Minibinder variants against a bacterial E2/UBC family protein E

The binder covered a patch of strands and loops on E2/UBC family protein E, a bacterial protein. The strands offered tryptophan and leucine side chains beside a largely polar stretch, and the loops added prolines, a histidine and an aspartate. All structures and binding outcomes here were computed, and none was measured in an experiment.

Target sequence: MLSQVTQRQFERLRERYPSASLQSLPSGAGLLSIPEVPLPAGWSAARTAIHFLVPIGYPGPTPDCFWADQGLLLSSGVPPQASNVTNIPETSIVGRWFSWHVVDAHNNWNPNRDDLMTFVKIVLDRFRQPQ

Starting binder, 87 residues: MTAIEREFERLLSEASHPEFRRFFREGLGIYKAGAARNEKLKRRFARLKRRFRRFADANTGSPQKLFTLMVQAYILFRRTLYVVLNN

Helix 4 of the binder supplied most of the interface. Its F67 and V71 lay against target W97, I75 met target L53 and P89, and Y74 and R78 engaged target D64. Helix 3 and the loop after it added hydrogen bonds. This sequence was the first working design, and each variant was built from and compared with the working design of the moment.

According to the prediction, Q64W+V71Y made the binder far worse at holding the target. Binder Q64 had rested on target V85, and V71 on target W97. With aromatics at both positions, the binder could not be placed reliably. Crowding was a plausible cause, though neither change was tested alone.

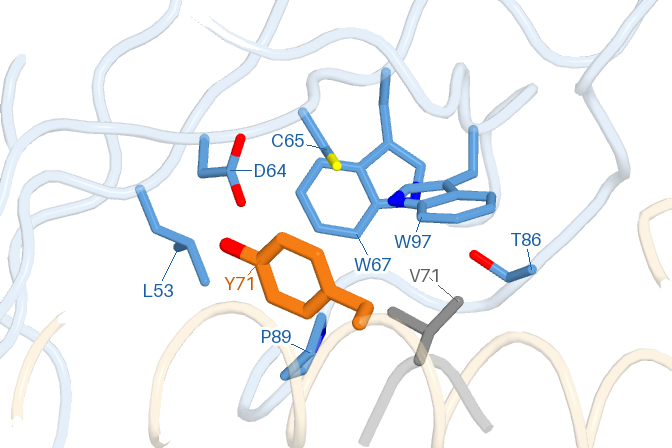
V71Y near target L53, W67, P89 and W97, with the old side chain in gray, the new one in orange and target residues in blue. Here and below, any dashes link polar atoms that lie close in one sampled model; the text counts only contacts that most of the models share.

For T60N+S62H, the takeaway was that predicted binding deteriorated sharply. Both binder loop residues had made backbone hydrogen bonds with target N84, and T60 also touched target A82. No dependable complex emerged, perhaps because the new side chains disturbed the loop shape behind those bonds.

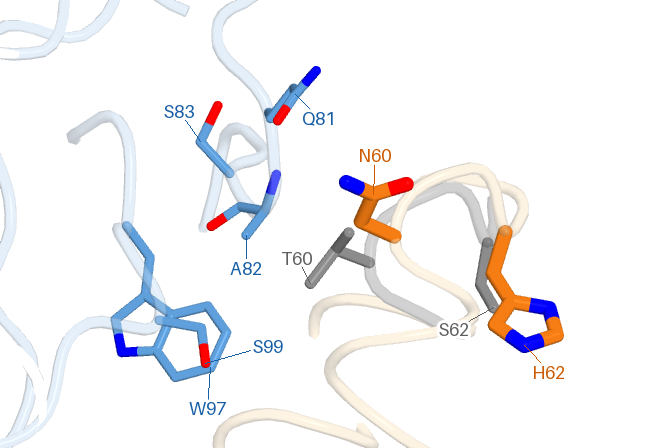
T60N+S62H beside target A82, S83, W97 and S99.

The Q72M+R78K variant's predicted affinity decreased. Binder M72 settled against target P89, which the glutamine had only grazed. K78 kept the salt bridge to target D64 but lost arginine's hydrogen bond to the backbone of target T62, suggesting that positive charge supplied only part of what arginine offered.

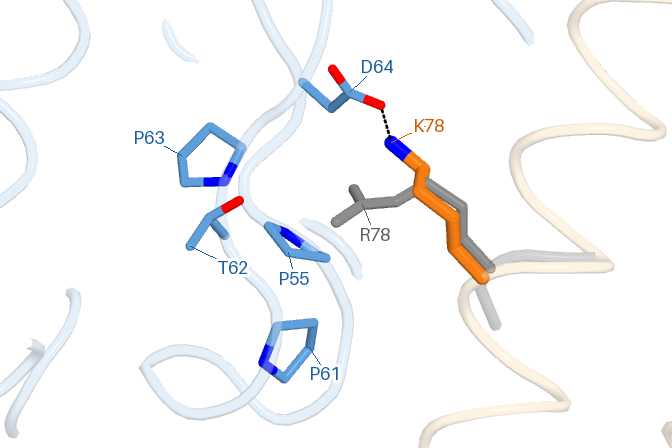
R78K with target P61, T62 and D64.

In the model, F67L+T68N left the binder much less able to hold the target. Binder F67 had covered target N84 and W97, while T68 hydrogen-bonded to target T86. The variant's position on the target was uncertain, so the loss could not be traced to either site.

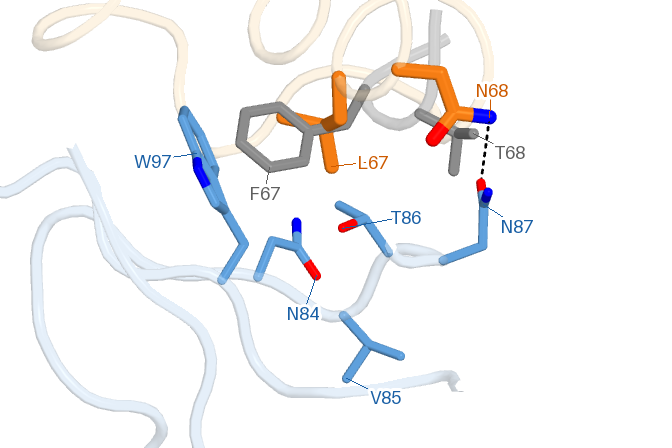
F67L+T68N near target N84, T86 and W97.

With Q72L alone, computed binding deteriorated greatly. Binder Q72 had only brushed target N87 and P89, yet the leucine variant had no trustworthy bound arrangement. Those light contacts did not explain so large an effect.

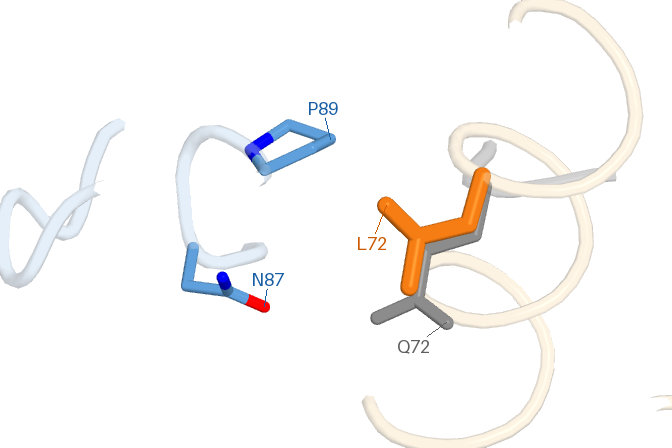
Q72L, laid onto the earlier design's pose, beside target N87 and P89.

The A56L variant's predicted affinity increased greatly. In binder helix 3, alanine had made no lasting contact, whereas leucine reached target W97. The longer nonpolar side chain probably buried more of an indole ring already touched by helix 4. This variant became the working design.

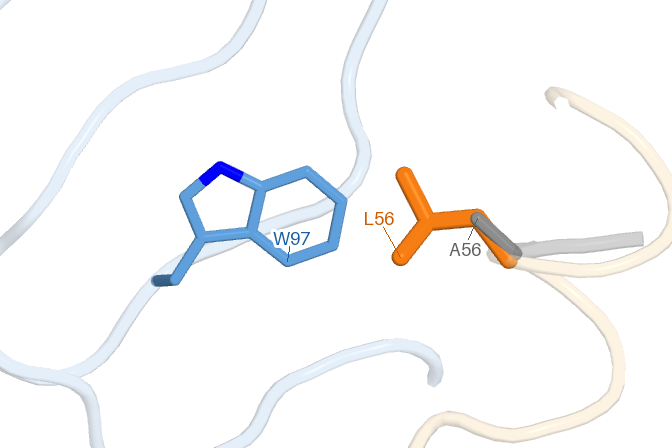
A56L next to target W97.

F67Q+R78L was predicted to make the binder far worse at holding the target. Binder Q67 gained a hydrogen bond to target N84 but no longer reached target W97. L78, unable to form side-chain polar bonds, lost both the salt bridge to target D64 and the bond to target T62. Binder I75 also left target L53.

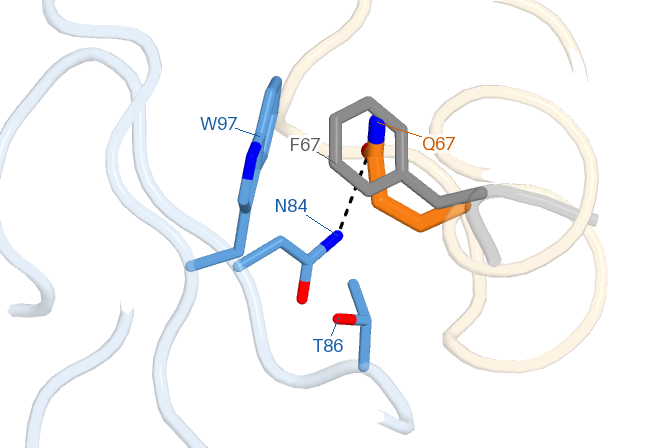
F67Q with target N84, T86 and W97.

The result for V71Y+I75Y was a steep decline in modelled binding. Binder Y71 spread from target W97 to L53, C65, W67 and P89 and hydrogen-bonded to the target D64 backbone, while Y75 traded target P89 for P55. Elsewhere, contacts with target A82, V85 and N84 were lost. The bulky rings may have shifted the helix despite their wider reach.

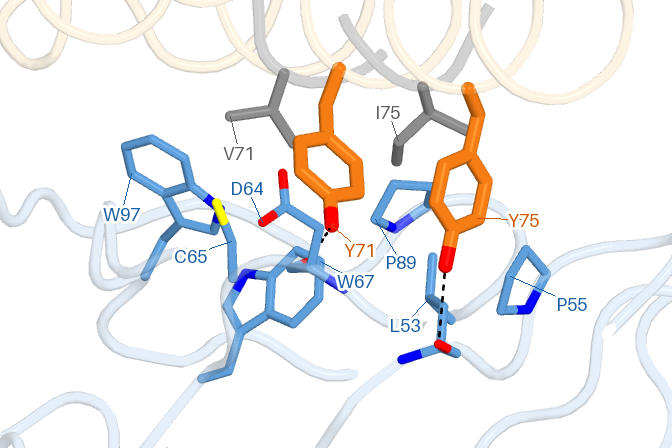
V71Y+I75Y among target L53, P55, W67, P89 and W97.

The F67A+R78M variant's computed affinity fell sharply. Binder A67 still touched target N84 but fell short of target T86 and W97. Uncharged M78 merely skimmed target D64, without arginine's polar bonds. A new hydrogen bond from binder Q64 to target N87 evidently did not compensate.

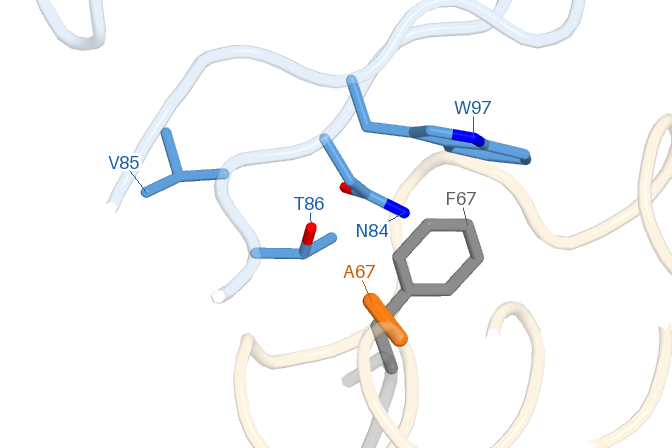
F67A near target N84, T86 and W97.

According to the prediction, D57H+G61D greatly weakened the binder's hold. Binder D57 had hydrogen-bonded to target S99 and H101, and G61 lay at the fringe of target N84. The variant found no reliable placement. Losing the carboxylate or restricting the loop by replacing glycine could each have contributed.

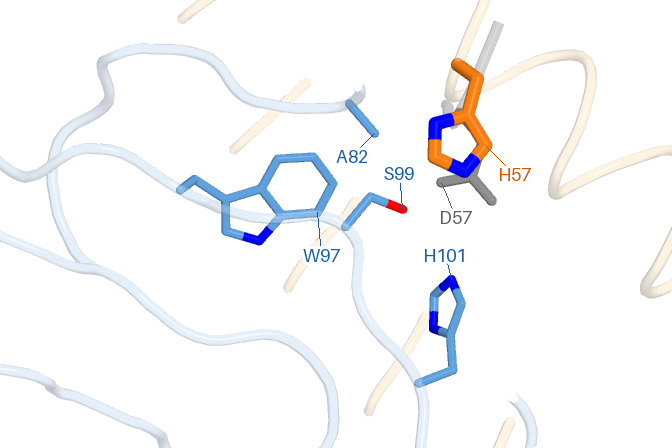
D57H beside target S99 and H101.

For V71M+R78H, predicted binding deteriorated severely. Binder M71 kept target W97 and added target W67. H78, shorter than arginine and usually neutral, gave up the bonds to target T62 and D64 for faint contact with target P55 and P61. That loss seemed the likelier cause, but it was not isolated.

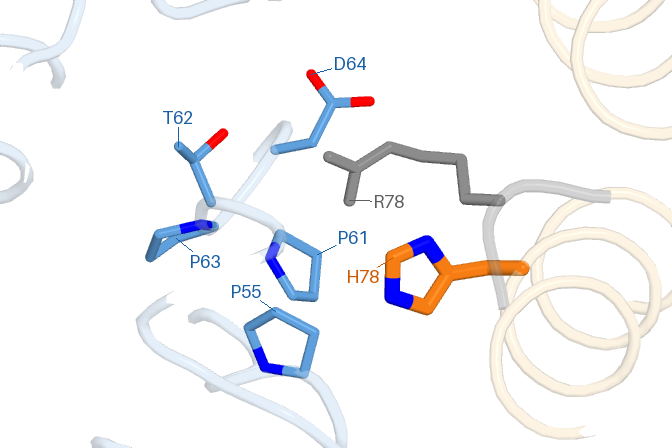
R78H with target P55, P61, T62 and D64.

The I75F variant's predicted affinity was roughly maintained. Binder F75 kept target L53 and P89 and added target W67, and binder R79 and Y82 gained loop contacts. However, binder R78 lost its salt bridge and Y74 left target H101, so gains and losses may have cancelled. The working design stayed as it was.

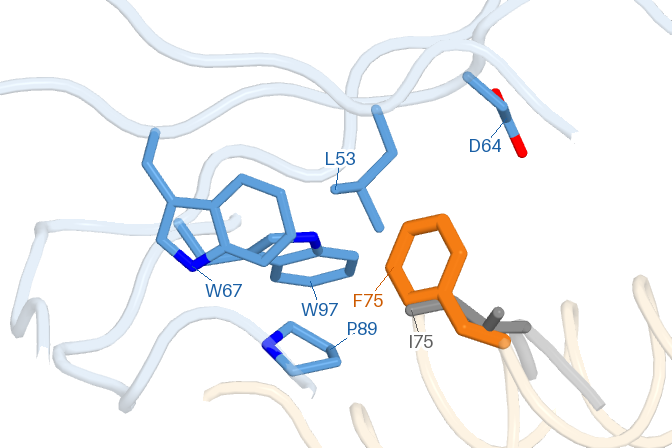
I75F among target L53, W67 and P89.

In the prediction, T68S+I75F made the binder better at holding the target. Where T68 had by now only grazed target T86 and N87, S68 sat against the first and hydrogen-bonded to the backbone of the second. Binder F75 again reached target W67, and the R78 salt bridge was again absent. Since I75F alone had been neutral, the serine appeared to help, by itself or together with the ring. Both changes entered the working design.

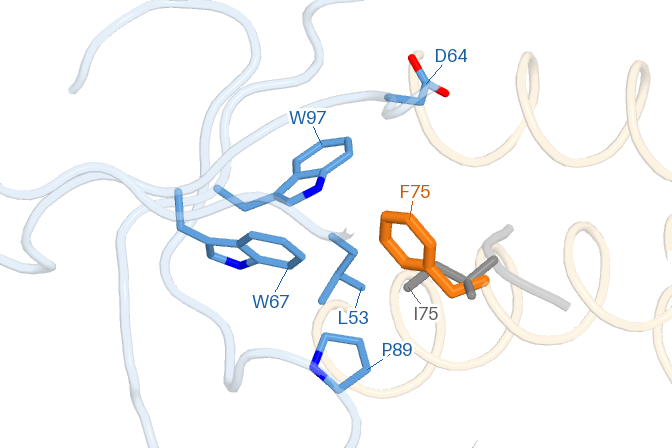
I75F with target L53, D64, W67 and W97.

The takeaway for F67E+R78F was a large drop in computed binding. Binder E67 kept phenylalanine's neighbours and hydrogen-bonded to target N84, but put a charge against target W97, where shedding water was probably costly. F78 made no persistent contact, forfeiting the bond to target T62, and binder R79 lost target S27 and I56.

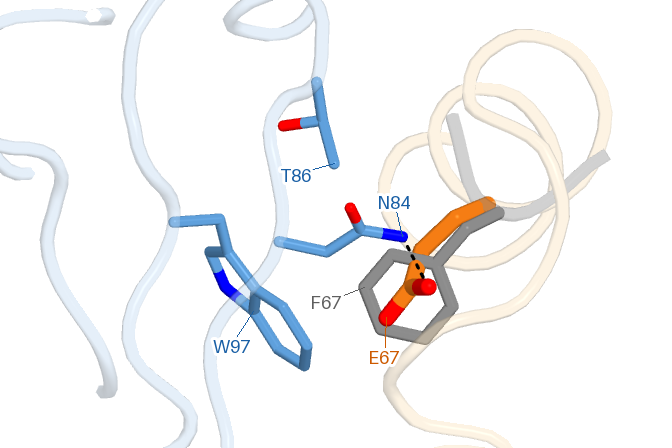
F67E beside target N84, T86 and W97.

The S68Q+Q72Y variant's modelled affinity decreased greatly. Binder Q68 still touched target T86 but lost the hydrogen bond to the target N87 backbone. Y72 lay on target P89, as the glutamine had. Both larger side chains thus gained no new partner, and position 68 may have needed serine's short reach.

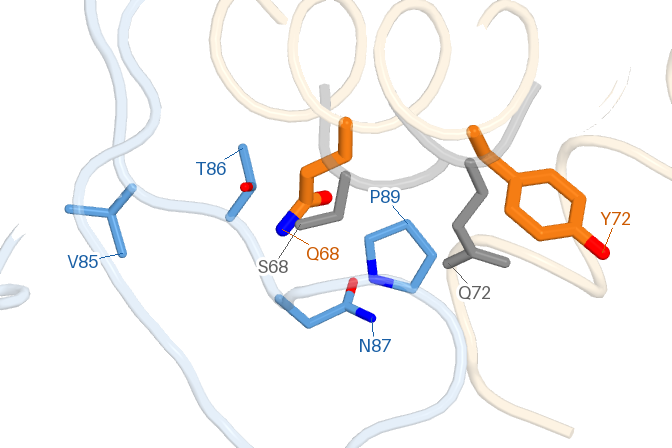
S68Q+Q72Y near target T86, N87 and P89.

Q64I+R79N was predicted to leave the binder far worse at holding the target. Binder I64 preserved the contact with target V85, while the shorter N79 kept target I56 but lost target S27. Binder Y82 also came away from target I56 and G57, suggesting that this end of helix 4 had loosened.

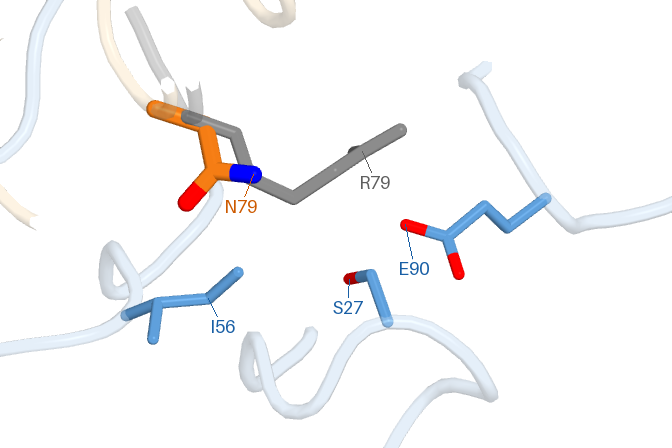
R79N with target S27, I56 and E90.

With F24L+F67M, predicted binding improved. Binder M67 retained phenylalanine's contacts with target N84, T86 and W97. Binder T60 now reached target W97, and S68 and Q72 gained hydrogen bonds to target N87. Flexible, nonpolar methionine may have let its neighbours settle closer. Position 24, in binder helix 2, had no stable target contact either way, but an indirect effect remained possible. Both changes were carried forward.

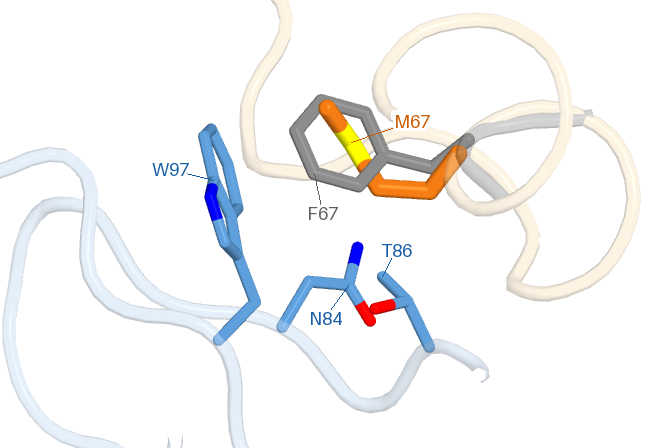
F67M against target N84, T86 and W97.

The V71M+R79A variant's expected affinity decreased. Binder M71 touched target W67, P89 and W97, all of which valine already reached. A79 lost target S27 and scarcely met target I56, and the bond from binder Q72 to target N87 disappeared. The added bulk at 71 apparently did not offset these losses.

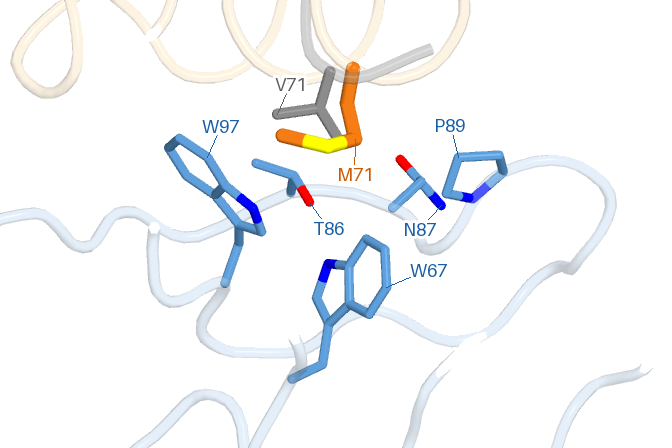
V71M among target W67, P89 and W97.

The best design overall carried F24L+A56L+F67M+T68S+I75F. Its predicted binding was far better than that of the start, and its interface was modelled with confidence.

Final binder: MTAIEREFERLLSEASHPEFRRFLREGLGIYKAGAARNEKLKRRFARLKRRFRRFLDANTGSPQKLMSLMVQAYFLFRRTLYVVLNN

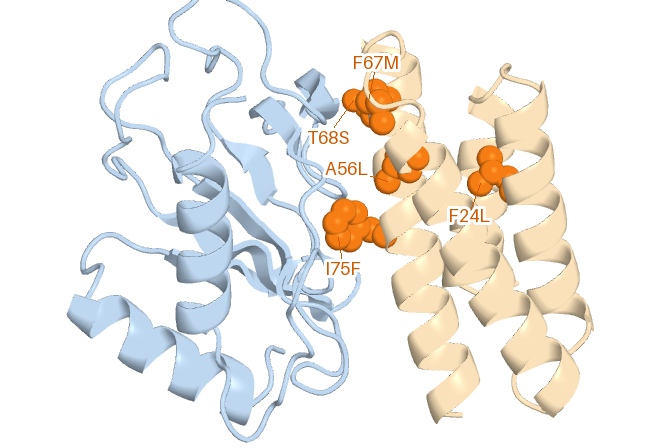
The whole final complex, with the target in pale blue, the binder in pale orange and side chains that differ from the start as orange spheres.

The predictions favored a binder that surrounded target W97 with nonpolar side chains of moderate size: leucine at binder position 56, the clearest single gain, methionine at 67 and valine at 71. Phenylalanine at 75 extended this cover across target L53, W67 and P89, though it brought no gain alone. Beside that patch, they favored a small serine at binder position 68 and glutamine at 72, both hydrogen-bonding to target N87.

They also favored keeping the binder's polar anchors: D57 toward target S99 and H101, the T60 to S62 loop along target N84, and arginine at 78 toward target T62 and D64. That arginine's bond to the target backbone persisted in every working design, even when its salt bridge did not. Binder R79 and Y82 covered the loop around target I56, and Y74 bonded to target D64, though neither tyrosine was varied.

The predictions disfavored leucine at binder position 72, along with variants that replaced R78, shortened R79, altered the loop, put tyrosine at 71 or an amide at 68, or made 67 small, polar or charged. Apart from Q72L, these warnings came from paired changes, so they applied most firmly to the combinations tried.